Biochemist: A methionine sits in a loop between a helix and a strand of our target, a flavoprotein domain-containing protein from Lactobacillaceae. We have a 64-residue minibinder aimed at that site.

The target sequence is: MKRILLAGAMDATSQTFVRQLSENNQLQLTVYTPSAVTLPQTVTALTEETLDEGGLTAAMMDQDIVVALIPTIKLANTVTTLITAAQATGTSQVIVSRTDDIVELPGQIRDARRRLMTAHLNFDLVDGLAGVSTLLAVNPAPTAVFDPETSFPIEQMMS

The starting binder is: MRELFARFRRILRERGFSDQMSTKIIFDFIKKMYKEGKDLSFDEMIEEFEKFVDEVEAELAKNQ

Modelled complex:
Amino acid sequence: MKRILLAGAMDATSQTFVRQLSENNQLQLTVYTPSAVTLPQTVTALTEETLDEGGLTAAMMDQDIVVALIPTIKLANTVTTLITAAQATGTSQVIVSRTDDIVELPGQIRDARRRLMTAHLNFDLVDGLAGVSTLLAVNPAPTAVFDPETSFPIEQMMS
Amino acid sequence: MRELFARFRRILRERGFSDQMSTKIIFDFIKKMYKEGKDLSFDEMIEEFEKFVDEVEAELAKNQ
Repeated sequence: MKRILLAGAMDATSQTFVRQLSENNQLQLTVYTPSAVTLPQTVTALTEETLDEGGLTAAMMDQDIVVALIPTIKLANTVTTLITAAQATGTSQVIVSRTDDIVELPGQIRDARRRLMTAHLNFDLVDGLAGVSTLLAVNPAPTAVFDPETSFPIEQMMS
Repeated sequence: MRELFARFRRILRERGFSDQMSTKIIFDFIKKMYKEGKDLSFDEMIEEFEKFVDEVEAELAKNQ
């Protein structure tokens, strides 16, 4: 059983991603989010109006992988907070996912990558949820089938 | 730190909490401890956690 935290604001797309990921019974999912979410009972939701370092640190305790969903405009500063929390908790793997396709802020991306590299964390900086999906498919949960032609229902998805 | 969390989860499992509810209780407890900033030993932290769980159980009983 691998414990995965997804932290950040969530929209319909990210909630759909979490629902799909939750179909893998080898994963235990927790979300830490200021958003109102509707997720399967198998997903633990930690909801706060404002996310801060203390709450992020508490949410990251006992997690094997942390996926941080960060808008580009906040990328470098939020990465600094994430690094502090990851060092305090001893988190094994951090995936930073940019939640938008803004290309006009290259300094944010460059600074965030530099800070992550300097922190000597096992990290990846990716674009969107497709990048996250790719990394998780390479990790020890490869039974999560990301096969688009698999249309048969997974009957226990919401039970 | 891993030993502390394993103990927290064992305490909650023995009290009948699901893994999901245990994660929520531990999250709330850690936030409280982070805010208070006290420097507690392992045994003191366990004692404080058991008090916190007692309060959670009492609050749940009121909603029955």

Structural biologist: That methionine is the target's M61, and the binder's M1 and F5 lie against it. The binder's second helix runs across the target's strands and an adjoining helix. Every structure and binding effect we discuss is computed, not measured.

Biochemist: Is the K24F mutant predicted to bind less well than the starting design?

Structural biologist: No, about as well. The binder's K24, in the second helix, rests on the target's T44. Phenylalanine keeps that contact and reaches L46, while the binder's Q20 and Y34 add contacts. The extra nonpolar surface brings no clear benefit, so the starting design remains the current lead.

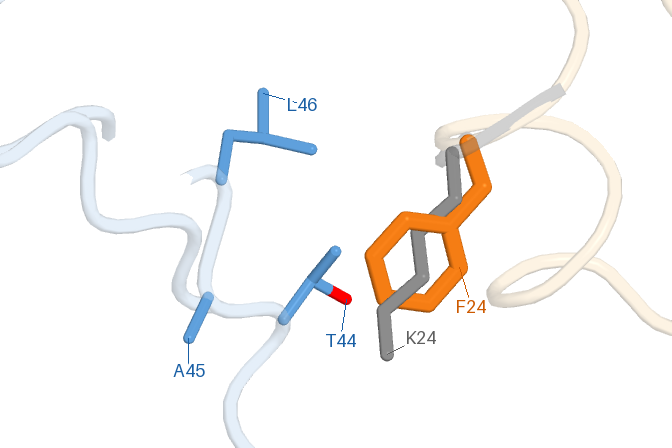
K24F beside the target's T44, A45 and L46, with the old side chain gray, the new one orange and target residues blue. Here and below, any dashes link polar atoms that lie close in one sampled model; the discussion ignores those that don't recur across predictions.

Biochemist: True or false: F27D weakens predicted binding.

Structural biologist: True, and severely. The binder's F27, midway along the second helix, nestles among the target's Y32, L46, E48, G55, A58 and A59. With aspartate, no reliable bound arrangement emerges. A short acid probably cannot fill this largely nonpolar pocket, and it would face the like charge of E48.

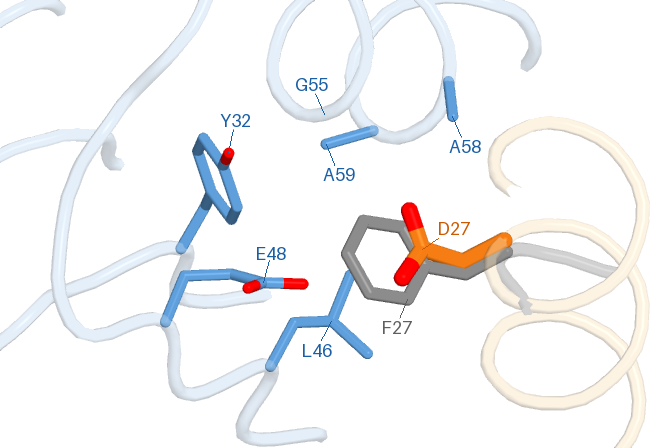
F27D with the target's Y32, L46, E48, G55, A58 and A59.

Biochemist: Is the K31N version expected to be a better binder than the current lead?

Structural biologist: No, they are on par. The binder's K31, a turn past F27, lies against the target's E48 and G55 and forms a salt bridge with E48. Asparagine hydrogen-bonds to E48 instead, and the binder shifts, with its Q20 settling against the target's T44. A neutral polar partner seems sufficient, but lysine stays.

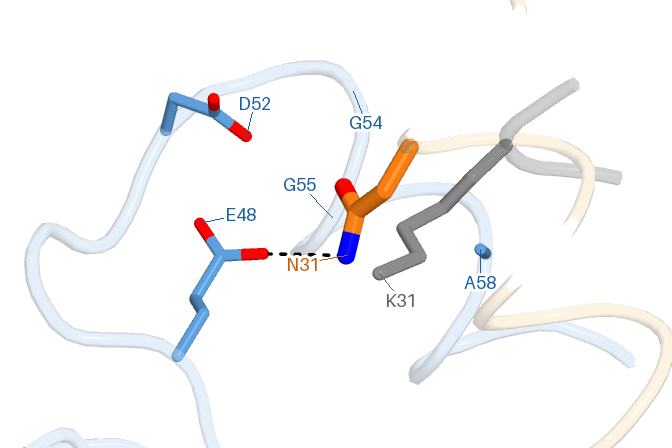
K31N near the target's E48, G54, G55 and A58.

Biochemist: Give me a call on D19N: keep, cut or indifferent?

Structural biologist: Indifferent; predicted binding is flat. The binder's D19, early in the second helix, forms a salt bridge with the target's R3 and a hydrogen bond with Q28. Asparagine holds no lasting contact, which suggests those bonds contribute little overall, perhaps because water competes for them.

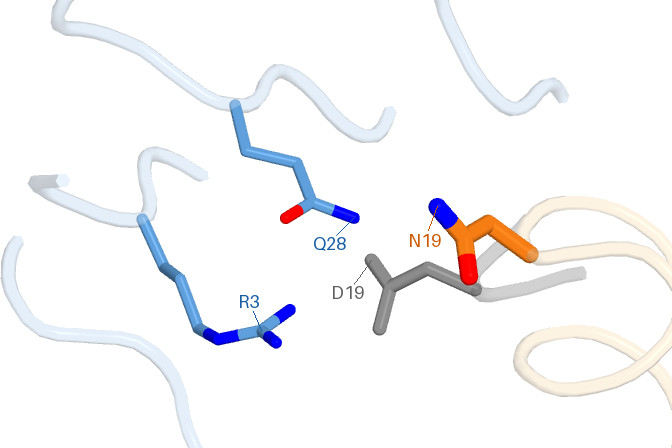
D19N with the target's R3 and Q28.

Biochemist: Claim: Y34R beats the current lead in predicted binding. Agree or disagree?

Structural biologist: Disagree; it is about equal. The binder's Y34, late in the second helix, hydrogen-bonds to the target's E53 and covers G54. Arginine gives up both and leans on T57, further along the same target helix. One contact apparently substitutes for the others, and tyrosine stays.

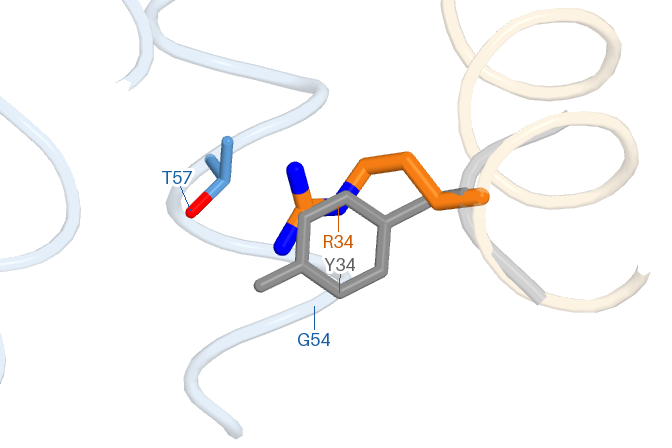
Y34R by the target's G54 and T57, with the old binder overlaid on the new pose.

Biochemist: Does D19F bind less well than the current lead in the predictions?

Structural biologist: No, about equally well. The ring lies against the target's R3 and Q28, replacing aspartate's polar bonds to them. Acid, amide and aromatic ring all fare alike, so binder position 19 looks permissive. The current lead is unchanged.

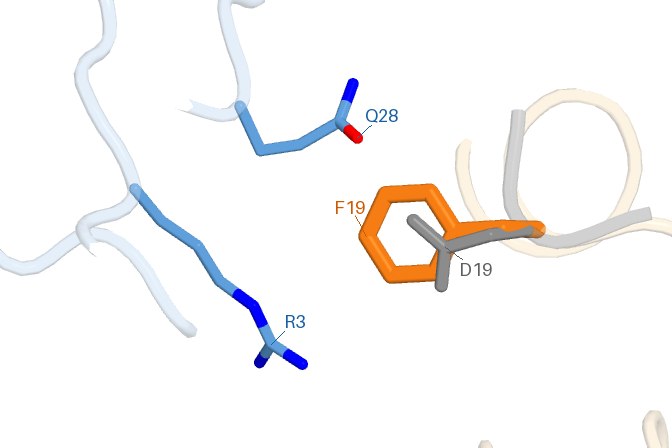
D19F against the target's R3 and Q28.

Biochemist: True or false: F27R makes for a weaker predicted binder.

Structural biologist: True, far weaker. The ring's contacts in the pocket around the target's Y32, L46 and A58 give way to no dependable docking at all. Arginine could in principle pair with the target's E48, yet it fares as poorly as aspartate. The likely problem in both cases is putting a charge where a nonpolar ring fits.

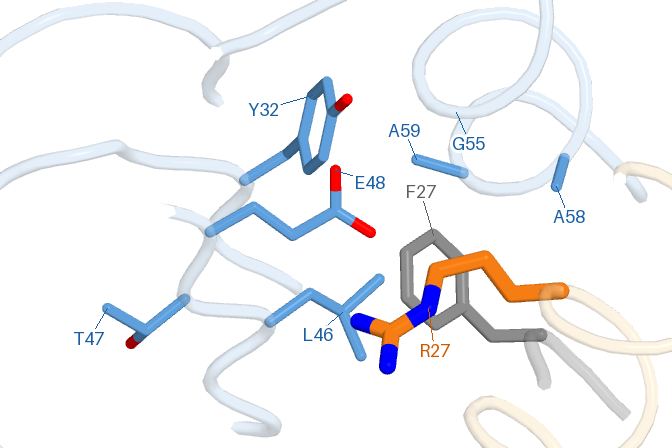
F27R among the target's Y32, L46, E48, G55, A58 and A59.

Biochemist: Is the F5G version predicted to be the better binder?

Structural biologist: Yes, by a wide margin. The binder's F5, in the first helix, presses on the target's M61, whereas glycine only grazes M61 and D62. Meanwhile the binder's M1 gains contact with the target's T89, its R2 with G90, and its R9 with the target's R3. Removing the ring may let this helix settle more favorably, despite glycine's usual cost to helix stability. F5G becomes the current lead.

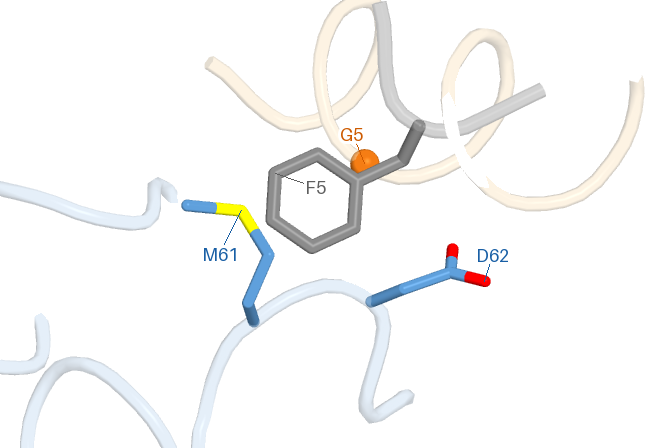
F5G next to the target's M61 and D62.

Biochemist: Keep, cut or indifferent on I30H?

Structural biologist: Cut; predicted binding worsens. In the current lead, the binder's I30, in the second helix, contacts the target's T57, A58 and M61. Histidine keeps the last two but loses T57. Other contacts rearrange, and the binder's M1 and R2 lose their hold on the target's A88 and G90. A flat, polar ring probably suits this patch less than an aliphatic side chain does.

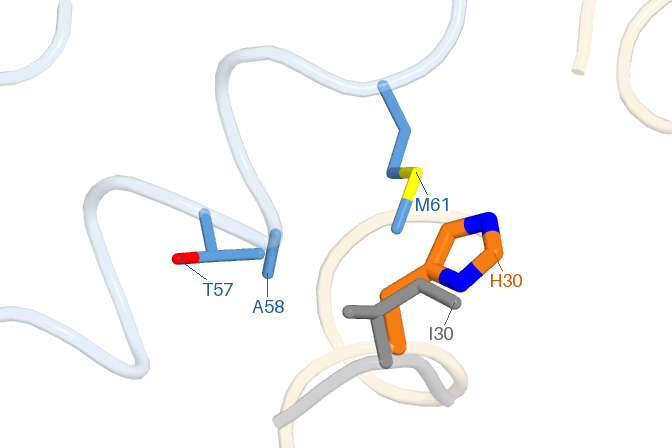
I30H with the target's T57, A58 and M61.

Biochemist: Claim: G5N improves predicted binding over the current lead. Agree or disagree?

Structural biologist: Disagree; it is much worse. Asparagine sits against the target's M61 and D62, which glycine merely brushes, and the binder's M1 also meets M61. But the binder's R2 loses contact with the target's G90, its R9 stops resting on R3, and its Q20 loses a bond to the T42 backbone. As with phenylalanine, touching M61 from here seems to cost contacts elsewhere.

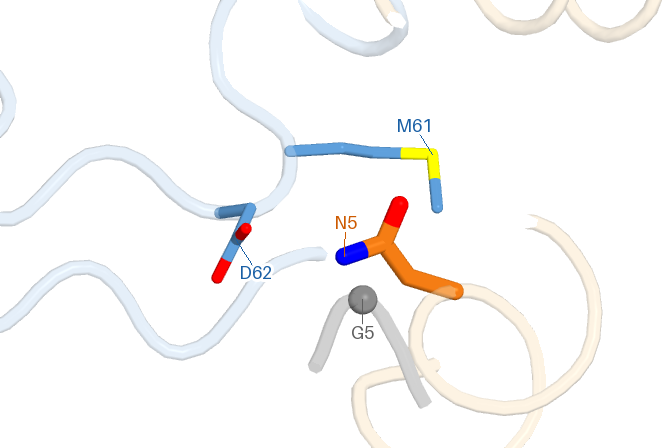
G5N beside the target's M61 and D62.

Biochemist: Is R9M expected to bind less well than the current lead?

Structural biologist: Yes, less well. The binder's R9, in the first helix, forms a salt bridge with the target's D62 and lies against the target's R3, despite their like charges. Methionine only touches D62, and the bridge from the binder's D19 to R3 also disappears. Since D19 tolerates replacement, losing the charge pair with D62 is the likelier cause. Arginine stays.

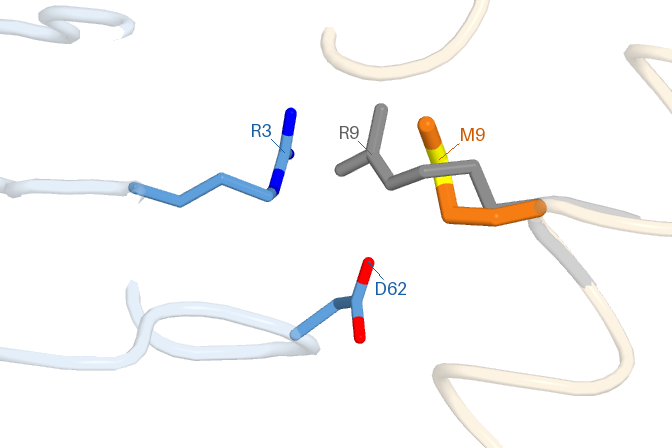
R9M with the target's R3 and D62, the old binder overlaid on the new pose.

Biochemist: True or false: M1S lowers predicted affinity.

Structural biologist: False, it raises it. The binder's M1, just ahead of the first helix, rests on the target's A88 and T89. Serine trades that for a hydrogen bond between its own backbone and that of A88. A smaller side chain may let the main chains approach each other. M1S/F5G is now the current lead.

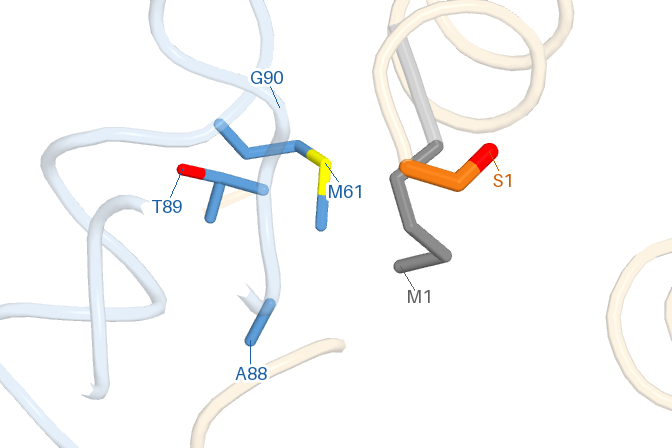
M1S near the target's M61, A88, T89 and G90.

Biochemist: Does R2K come out as a better binder than the current lead?

Structural biologist: No, the predictions put them level. The binder's R2, at the start of the first helix, forms a salt bridge with the target's D64, hydrogen-bonds to the Q63 backbone and rests on G90. Its own backbone bonds to that of T89. Lysine retains only this last bond, so arginine's side-chain contacts appear dispensable, though we carry it forward.

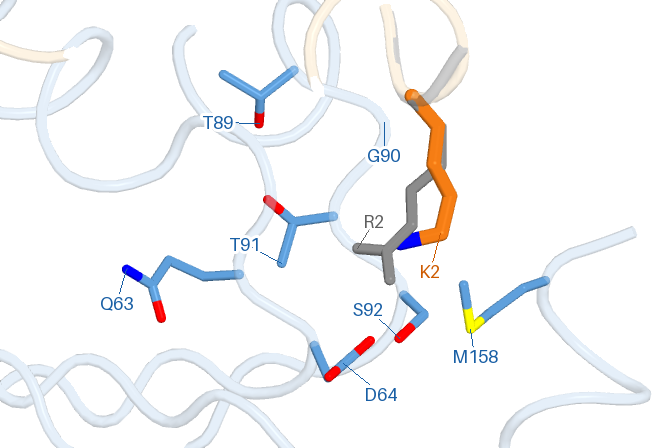
R2K with the target's Q63, D64, T89 and G90.

Biochemist: What is your call on G5R: keep, cut or indifferent?

Structural biologist: Indifferent; computed binding hardly moves. Where glycine makes only glancing contact, arginine forms salt bridges with the target's D62 and D64, although it comes near the target's positive R3. The binder's L4 and F8 now reach M61, and its R2 swaps the backbone bond with T89 for a bond to G90. Its R9 and T23 stop resting on the target's R3 and T44. So size alone cannot explain position 5. Arginine's salt bridges may repay a cost of occupying this space that phenylalanine and asparagine cannot. Glycine stays.

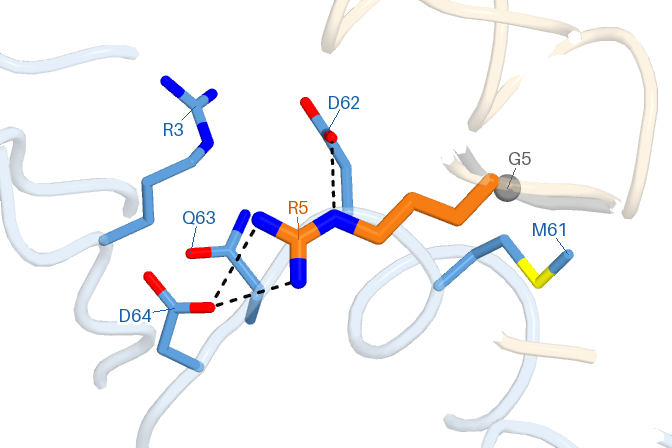
G5R near the target's R3, M61, D62 and D64, with the old binder overlaid on the new pose.

Biochemist: Claim: Q20L is a better predicted binder than the current lead. Agree or disagree?

Structural biologist: Disagree; it is worse. The binder's Q20, early in the second helix, hydrogen-bonds to the target's T44 and to the backbone of Q41 and T42. Leucine lies against T42 and T44 but has no polar group to offer. That probably leaves the target's backbone without a partner, so glutamine stays.

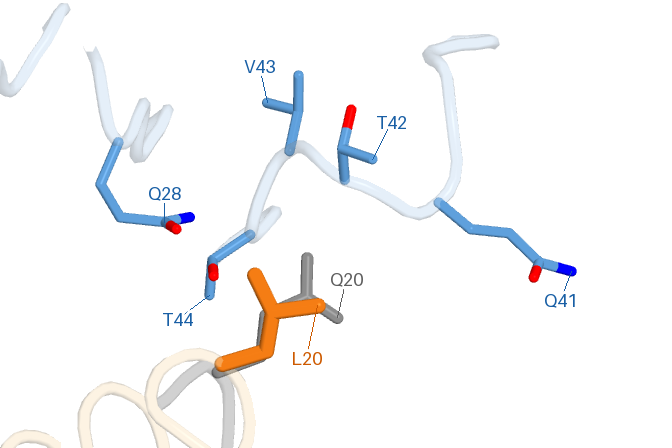
Q20L beside the target's Q41, T42, V43 and T44.

Biochemist: Is I30V predicted to bind less well than the current lead?

Structural biologist: No, it binds better in the prediction, and we keep it. Valine touches the same target residues as isoleucine, T57, A58 and M61, and the binder's K31 now reaches A58 too. Unlike histidine, valine stays aliphatic, and being one carbon shorter than isoleucine may give a snugger fit. The contacts alone do not settle it.

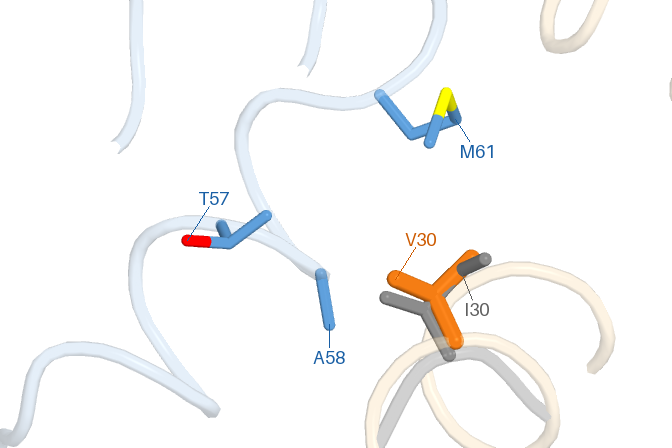
I30V against the target's T57, A58 and M61.

Biochemist: Which design is best overall?

Structural biologist: M1S/F5G/I30V, which is predicted to bind far better than the starting design, with a confidently modelled interface.

Its sequence is: SRELGARFRRILRERGFSDQMSTKIIFDFVKKMYKEGKDLSFDEMIEEFEKFVDEVEAELAKNQ

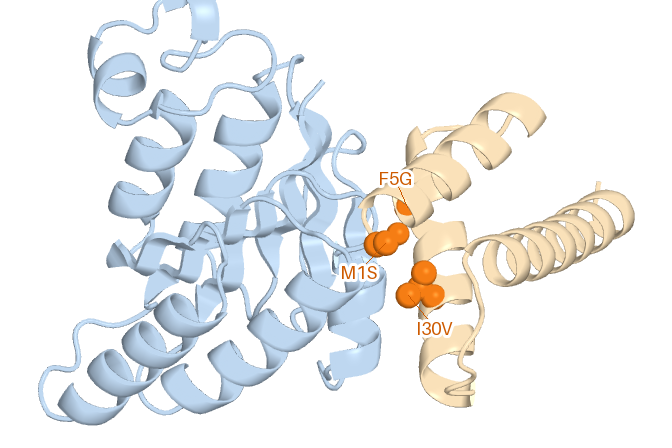
The final complex, with the target pale blue, the binder pale orange and the side chains that differ from the start as orange spheres.

Biochemist: So what does this target want from a binder?

Structural biologist: The predictions favor phenylalanine at binder position 27, in the pocket lined by the target's Y32, L46, A58 and A59, and a small aliphatic residue at 30 against T57, A58 and M61. They favor glutamine at 20 to bond with the target's backbone, and arginine at 9 to pair with D62. Near the binder's N-terminus, they prefer serine at 1 and glycine at 5, where arginine does about as well. Binder positions 2, 19, 24, 31 and 34 tolerate the changes tried. They argue against either charge at 27, histidine at 30, nonpolar replacements at 9 or 20, and phenylalanine or asparagine at 5.